A binder for this site on a bacterial DUF433 domain-containing protein faces a mixed chemical surface. Arginines lie among acidic residues, small hydroxyl-bearing side chains and exposed hydrophobic groups, so covering the nonpolar parts also means finding partners for polar groups that lose contact with water.

The target sequence is: MTIVESTQEVPLTVTPDGTIRITGSRVSLDSVIYHYRHGATAEEIALRFPGLRLADIHSCISYCLNHQEEVDDYLANRERSAAALRERISTDPLQQQGVNEMRERIKARQADCGEMP

The starting design, a 72-residue minibinder, is: GISEKQMDIVLNLAQYFMERKGAPFEVINKLYAADDDKEKGLRAIREIYKSGYLPPEVVYYVKENYPEILQQ

The two are predicted to dock like this:
Amino acid sequence: MTIVESTQEVPLTVTPDGTIRITGSRVSLDSVIYHYRHGATAEEIALRFPGLRLADIHSCISYCLNHQEEVDDYLANRERSAAALRERISTDPLQQQGVNEMRERIKARQADCGEMP
Amino acid sequence: GISEKQMDIVLNLAQYFMERKGAPFEVINKLYAADDDKEKGLRAIREIYKSGYLPPEVVYYVKENYPEILQQ
């Protein structure tokens, strides 16, 4: 074994639905990269995700820096799927009816409590 | 009913939306603690749902595909 290895494994696993996780945890690459891109240090990320090893966080950040286009494409695909789901909710009258009924129950409770001024 | 792979999809979806909506750290950590254990995942989803922090997108998906999850 040499002191310096020319390669190392990236601690990322792709799940069947296409989510990229940090290997050995349920924390996603999305989560680590989101905090990193919003200014968090690896140490701050480790505090937020105590199940992650600091070395794995650094490996994820390095991967992102070396593969920015691929990571951006991955995140865009995730957002596209999320937007499609939001659209189905907003255009499904049966599902909107359930949301509206809960909203009306909340309003009714607030009116009963808040009308006493 | 739900398989481990199907539960993993639900958990990944919940994590995605909860992070974007700024869910409290204590609440979202219930998802991370589930590991690959289907029963822990089910408990986590139900607890988050009862707390009011399960995003509507996730509630819709679960009710459409695995309605029994939220009946407890």

All structures and effects on binding described here come from computation rather than experiment. Each trial makes substitutions in the parent, the best binder design up to that point, and is compared with it.

## Trial 1: Positions 25, 36 and 64

The substitutions are Phe25 to Ile, Asp36 to Met and Glu64 to Gln. In the parent, Phe25 in helix 2 rests against target Arg48, loop residue Asp36 forms salt bridges with target Arg21 and Arg26, and Glu64 in helix 4 pairs with target Arg88.

Predicted binding is essentially unchanged, and the parent stays. Ile25 still meets target Arg48, Met36 lies against target Arg21 and Gly24, and Gln64 only grazes target Asp92. The lost salt bridges may contribute little, or the new packing may offset them.

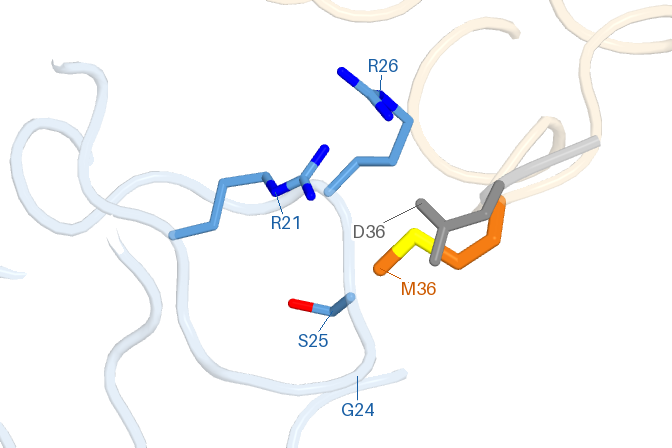
Asp36 to Met near target Arg21, Gly24 and Arg26, with the old side chain gray, the new one orange and target residues blue. Here and below, any dashes link polar atoms that lie close in one sampled model; only those that persist from model to model count as bonds in the text.

## Trial 2: Positions 12, 32 and 60

This trial combines Asn12 to Ser, Tyr32 to Gln and Tyr60 to Gln. Asn12 in helix 1 hydrogen-bonds to target Asp17, Thr19 and Arg26, and Tyr32 in helix 2 contacts target Arg26, Val27 and Phe49. Tyr60 in helix 4 covers target Leu85, Arg88, Ile89 and Gln95 and hydrogen-bonds to Asp92.

The combination is predicted to impair binding and is dropped. The variant cannot be placed reliably on the target. Losing aromatic surface and shortening a polar side chain are both plausible causes, but their effects cannot be separated.

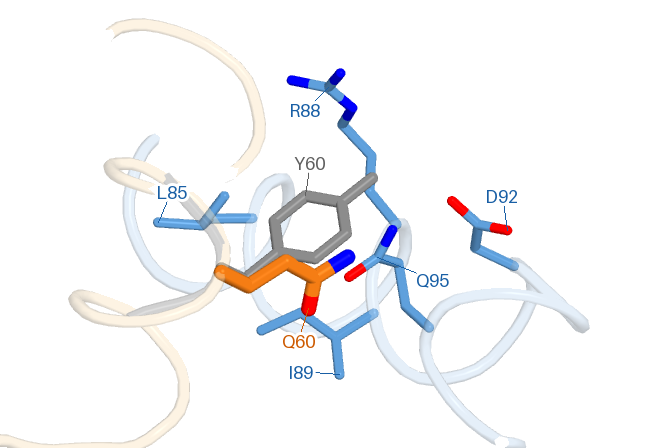
Tyr60 to Gln, overlaid on the parent's pose, near target Leu85, Arg88 and Ile89.

## Trial 3: Position 31

Leu31 to Ala trims a helix 2 residue that only brushes target Arg26.

No appreciable change in binding is predicted, so leucine stays. Ala31 is equally peripheral, while target Arg26 gains a hydrogen bond to binder Gln15 and loses its bond to the backbone of binder Asp35. The leucine's bulk appears dispensable in this parent.

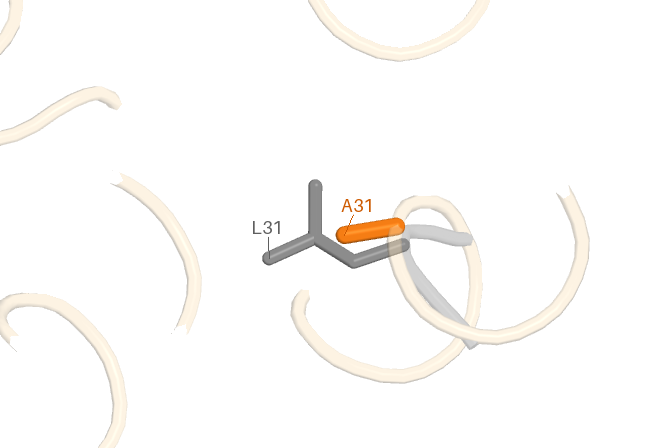
Leu31 to Ala, with no target residue near enough to be shown.

## Trial 4: Position 60

Tyr60 to Glu replaces the ring that lies across target Leu85, Arg88, Ile89 and Gln95 and bonds to Asp92.

This substitution is predicted to impair binding and is not kept. Glu60 touches target Ile89 and hydrogen-bonds to Gln95, but no longer engages Leu85, Arg88 or Asp92; binder Asp35 also loses its backbone bond to target Arg26. A carboxylate is probably a poor replacement for a ring over this partly hydrophobic surface.

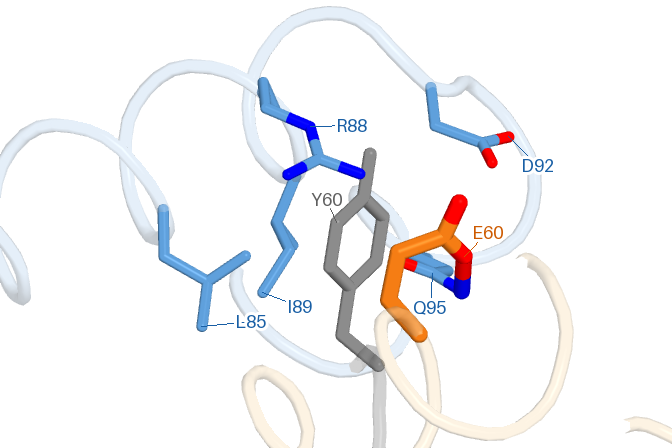
Tyr60 to Glu beside target Leu85, Arg88, Ile89 and Gln95.

## Trial 5: Position 57

Glu57 to Gln neutralizes a helix 4 residue that sits against target Leu85, Arg86 and Ile89 and forms a salt bridge with Arg86.

The amide is predicted to impair binding, and Glu57 is retained. No dependable bound arrangement emerges. Because the two side chains are similar in size, the charge pairing is likely what matters.

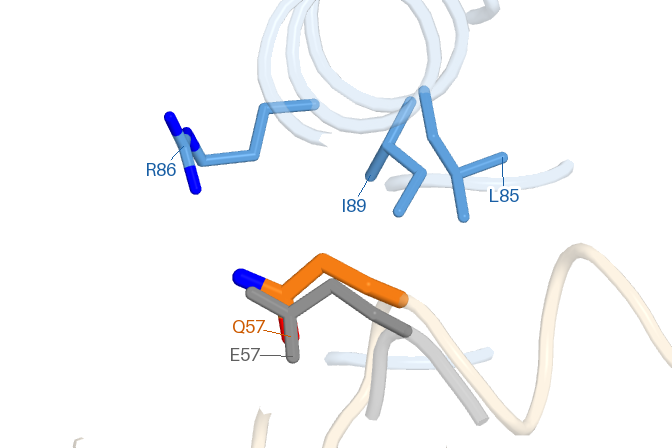
Glu57 to Gln beside target Leu85, Arg86 and Ile89.

## Trial 6: Positions 5, 16 and 60

Lys5 to Glu, Tyr16 to Gln and Tyr60 to Asp are made together. In helix 1, Lys5 touches target Pro16, while Tyr16 contacts target Arg78 and Ala82 and hydrogen-bonds to Glu79. Tyr60 covers the patch around target Leu85 and Ile89.

The set is predicted to impair binding severely and is discarded. Its contacts are too uncertain to describe. Removing both tyrosines from the same helical stretch of the target is a plausible cause, although no substitution is isolated.

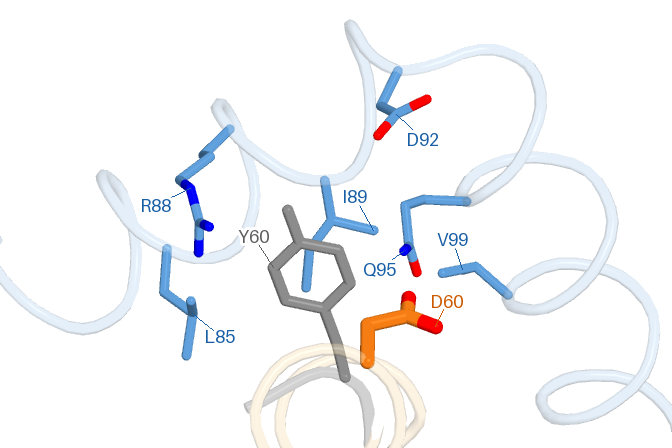
Tyr60 to Asp near target Leu85, Arg88, Ile89 and Asp92.

## Trial 7: Position 35

Asp35 to Glu lengthens a loop residue that makes a backbone hydrogen bond with target Arg26.

Binding is predicted to stay about the same, and the parent stands. Glu35 makes the same bond, as expected for a contact that depends on the main chain.

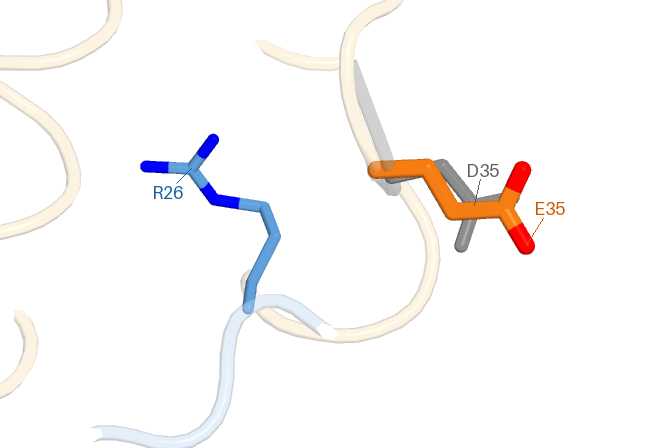
Asp35 to Glu beside target Arg26.

## Trial 8: Positions 16, 32 and 60

The substitutions are Tyr16 to Gln, Tyr32 to Ala and Tyr60 to Glu. These rings lie, respectively, against target Arg78 and Ala82, against target Arg26, Val27 and Phe49, and over the patch around target Ile89.

Together they are predicted to impair binding greatly, and none is kept. The modelled complex is unreliable. The penalty exceeds that of Tyr60 to Glu alone, suggesting that Tyr16, Tyr32 or both also support the interface.

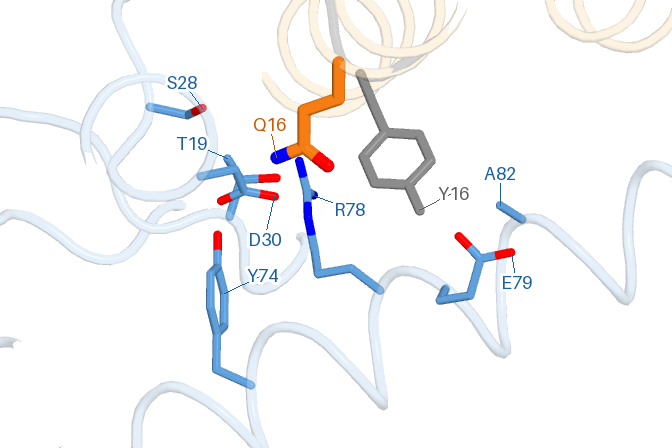
Tyr16 to Gln, overlaid on the parent's pose, near target Arg78, Glu79 and Ala82.

## Trial 9: Position 15

Gln15 to Glu puts a charge on a helix 1 residue that hydrogen-bonds to target Ser28 and Ser31.

The substitution is predicted to improve binding substantially, and this variant becomes the parent. Glu15 keeps the serine bonds and adds a bond to the backbone of target Ser28. Nearby, binder Glu19 gives up its hydrogen bond to target Ser31 and gains a salt bridge with target Arg48 and contact with Phe49. A carboxylate accepts hydrogen bonds well, so it probably suits this cluster of hydroxyl and backbone donors better than an amide does.

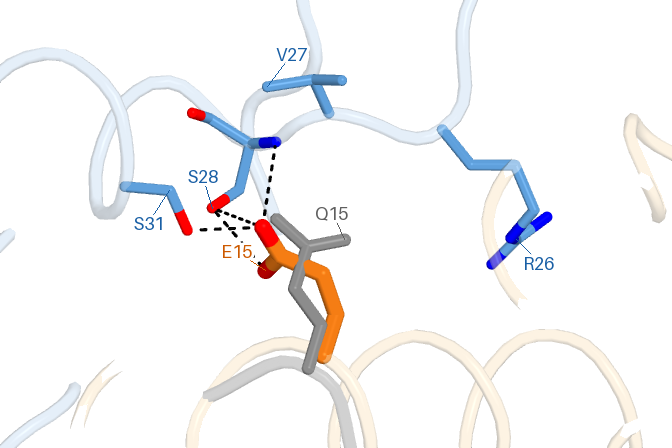
Gln15 to Glu beside target Arg26, Val27, Ser28 and Ser31.

## Trial 10: Position 12

Asn12 to Asp converts another amide to an acid, here one that hydrogen-bonds to target Asp17, Thr19 and Arg26.

It is predicted to impair binding, so Asn12 remains. Asp12 forms salt bridges with target Arg21 and Arg26, but loses the amide's hydrogen bonds and sits close to target Asp17. Charge repulsion and the loss of a donor likely outweigh the new pairings.

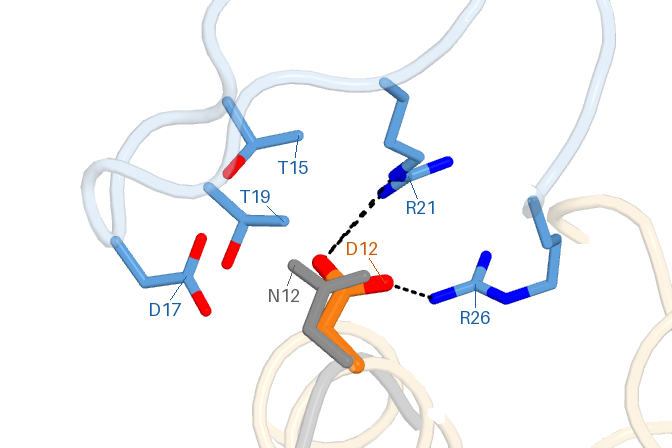
Asn12 to Asp among target Asp17, Thr19, Arg21 and Arg26.

## Trial 11: Position 5

Lys5 to Glu, now made alone, reverses the charge of the residue resting on target Pro16.

The predicted effect on binding is negligible, and the parent is retained. Glu5 touches the same proline, so this contact seems indifferent to charge. This also points toward the tyrosine substitutions as the source of the loss in trial 6.

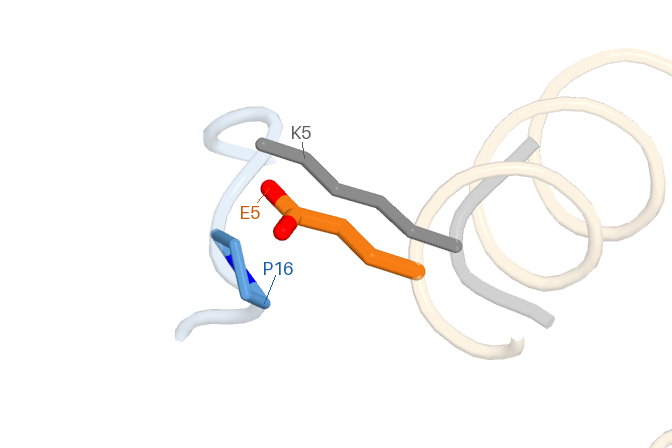
Lys5 to Glu beside target Pro16.

## Trial 12: Position 8

Asp8 to Ser removes a helix 1 carboxylate that lies near target Asp17, forms salt bridges with target Arg21 and Arg26, and shares a backbone hydrogen bond with Arg26.

Serine is predicted to impair binding and is not adopted. Ser8 makes only glancing contact with target Arg26. In this parent, attraction to the arginines apparently outweighs repulsion from the nearby acid.

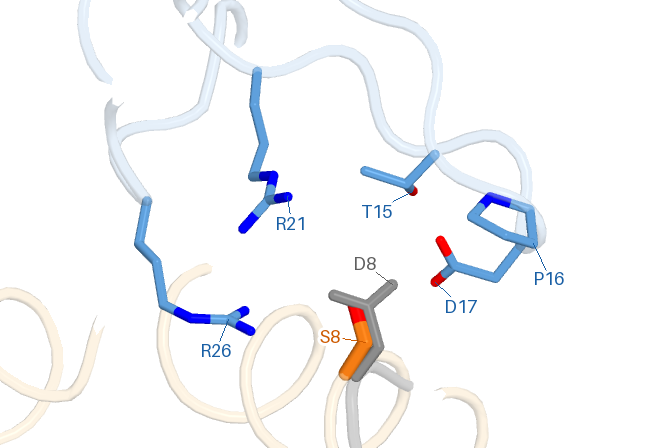
Asp8 to Ser near target Asp17, Arg21 and Arg26.

## Trial 13: Position 31

Leu31 to Arg introduces a long, positive side chain where leucine just reaches target Arg26.

The change is predicted to impair binding sharply and is rejected. No trustworthy pose results. Since alanine is tolerated here, the likely cause is added bulk or positive charge near target Arg21 and Arg26, rather than the loss of leucine.

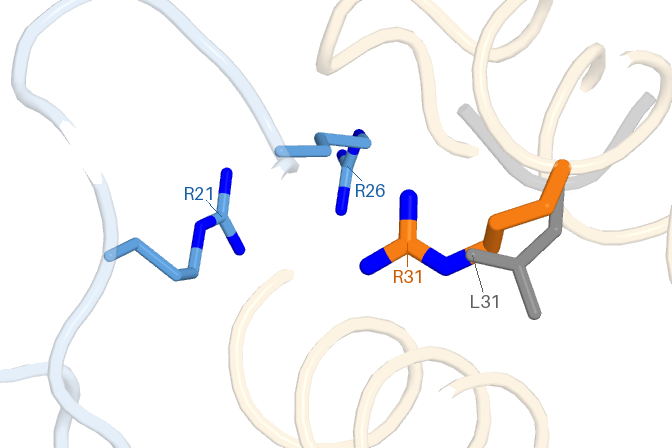
Leu31 to Arg near target Arg21 and Arg26.

## Trial 14: Positions 12, 15 and 53

This trial joins Asn12 to Asp, Glu15 to Gln and Tyr53 to Lys. Asn12 bonds to target Asp17, Thr19 and Arg26, Glu15 bonds to target Ser28 and Ser31, and loop residue Tyr53 has no consistent target contact.

The trio is predicted to impair binding markedly, leaving the parent in place. Asp12 again pairs with the arginines while approaching target Asp17, Gln15 leaves the serines for target Arg26, and Lys53 makes no lasting contact. The result agrees with trials 9 and 10, though the share of Lys53 is unknown.

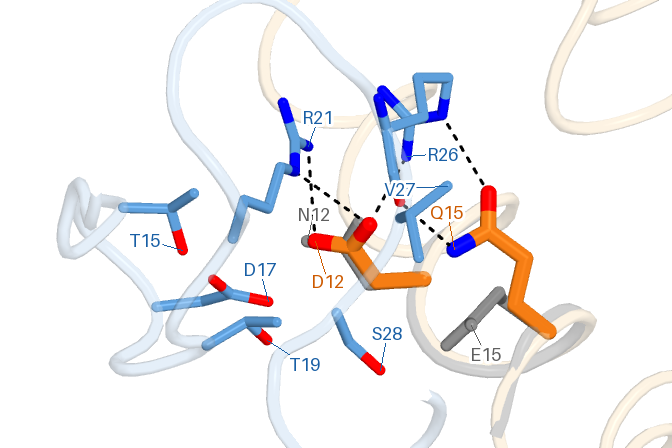
Asn12 to Asp and Glu15 to Gln near target Asp17, Arg21, Arg26 and Ser28.

## Trial 15: Positions 19, 28 and 60

The substitutions are Glu19 to Asp, Ile28 to Arg and Tyr60 to Phe. Glu19 in helix 1 contacts target Ser31 and Phe49, hydrogen-bonds to His35 and pairs with Arg48. Ile28 in helix 2 has no persistent target contact, and Tyr60 lies on target Leu85, Arg88, Ile89 and Gln95.

This combination is predicted to improve binding greatly, and all three substitutions pass into the new parent. The binder shifts on the target. Asp19 keeps the links to target His35, Arg48 and Phe49 and adds a backbone hydrogen bond with Arg48. Arg28 lies against target Arg48 despite their like charges, and Phe60 still covers target Leu85, Arg88 and Ile89. Binder Glu15 gains packing against target Val27 and Ser28, while binder Tyr32 leaves target Arg26. The shorter acid may allow a closer fit, but no single substitution can be credited.

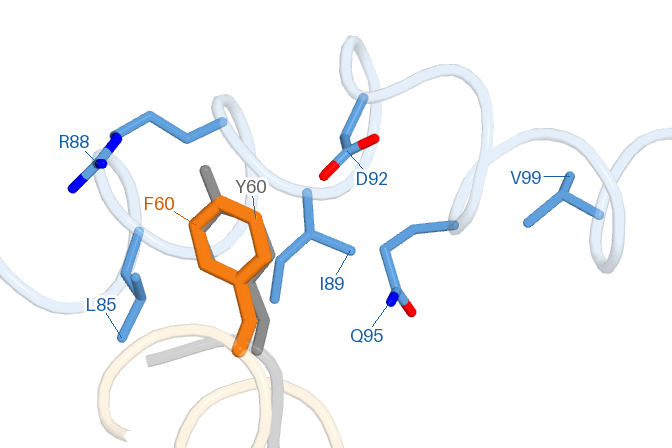
Tyr60 to Phe beside target Leu85, Arg88 and Ile89.

## Trial 16: Positions 9, 19 and 31

Ile9 to Leu, Asp19 to Leu and Leu31 to Met are combined. Ile9 in helix 1 touches target Asp17, Asp19 engages target His35, Arg48 and Phe49, and Leu31 now rests against target Arg26.

These substitutions are predicted to impair binding heavily and are dropped. Leu9 preserves its contact, Met31 only skims target Arg26, and Leu19 moves to target Asp30, Ser31 and Tyr34. Binder Arg28 loses its packing with target Arg48, while binder Arg20 gains a salt bridge with target Asp30. Loss of the polar network around Asp19 is the likeliest cause, although it is not tested alone.

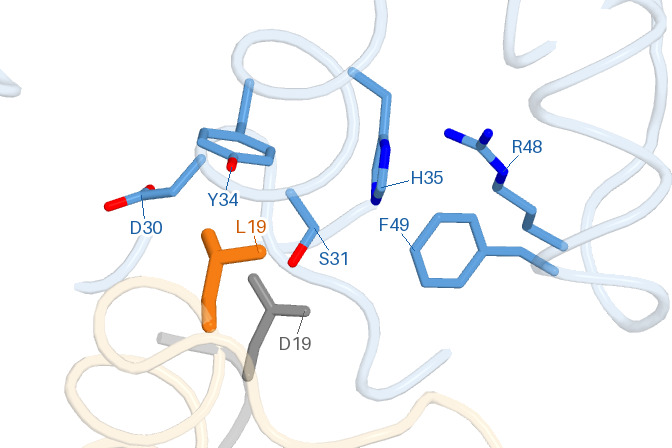
Asp19 to Leu among target Asp30, Ser31, Tyr34, His35, Arg48 and Phe49.

## The final design

The best design comes from trial 15 and carries Gln15 to Glu, Glu19 to Asp, Ile28 to Arg and Tyr60 to Phe. Together these are predicted to improve binding greatly over the starting design, and the interface is modelled with confidence.

Its sequence is: GISEKQMDIVLNLAEYFMDRKGAPFEVRNKLYAADDDKEKGLRAIREIYKSGYLPPEVVFYVKENYPEILQQ

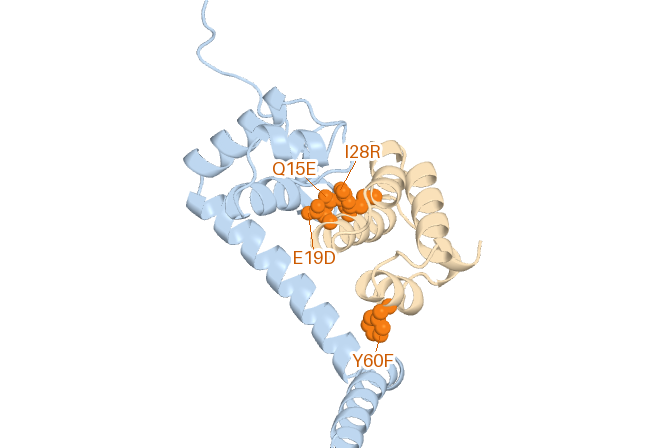
The final complex, with the target pale blue, the binder pale orange and side chains that differ from the start as orange spheres.

## What the target wants from a binder

Along binder helix 1, the predictions favor precisely placed polar groups: a carboxylate at position 15 for target Ser28 and Ser31, and a neutral amide at position 12 beside target Asp17. An acid at position 19, facing target His35 and Arg48, also appears favored, on evidence from combined substitutions. Aspartate is preferred to serine at position 8, although it is not among the final design's contacts.

On helix 4, they favor an acid at position 57 for target Arg86 and an aromatic ring at position 60 over target Leu85 and Ile89, with no apparent need for a hydroxyl. Binder Tyr16 and Tyr32 seem worth keeping, though neither is tested alone. Binder positions 5, 25, 35, 36 and 64 tolerate the replacements tried.

The predictions argue against arginine at binder position 31, an acid at 12 or 60, and exchanging the interface rings for small or polar side chains. Despite the site's many arginines, they favor added negative charge only where it meets suitable partners without crowding a target acid or displacing hydrophobic packing.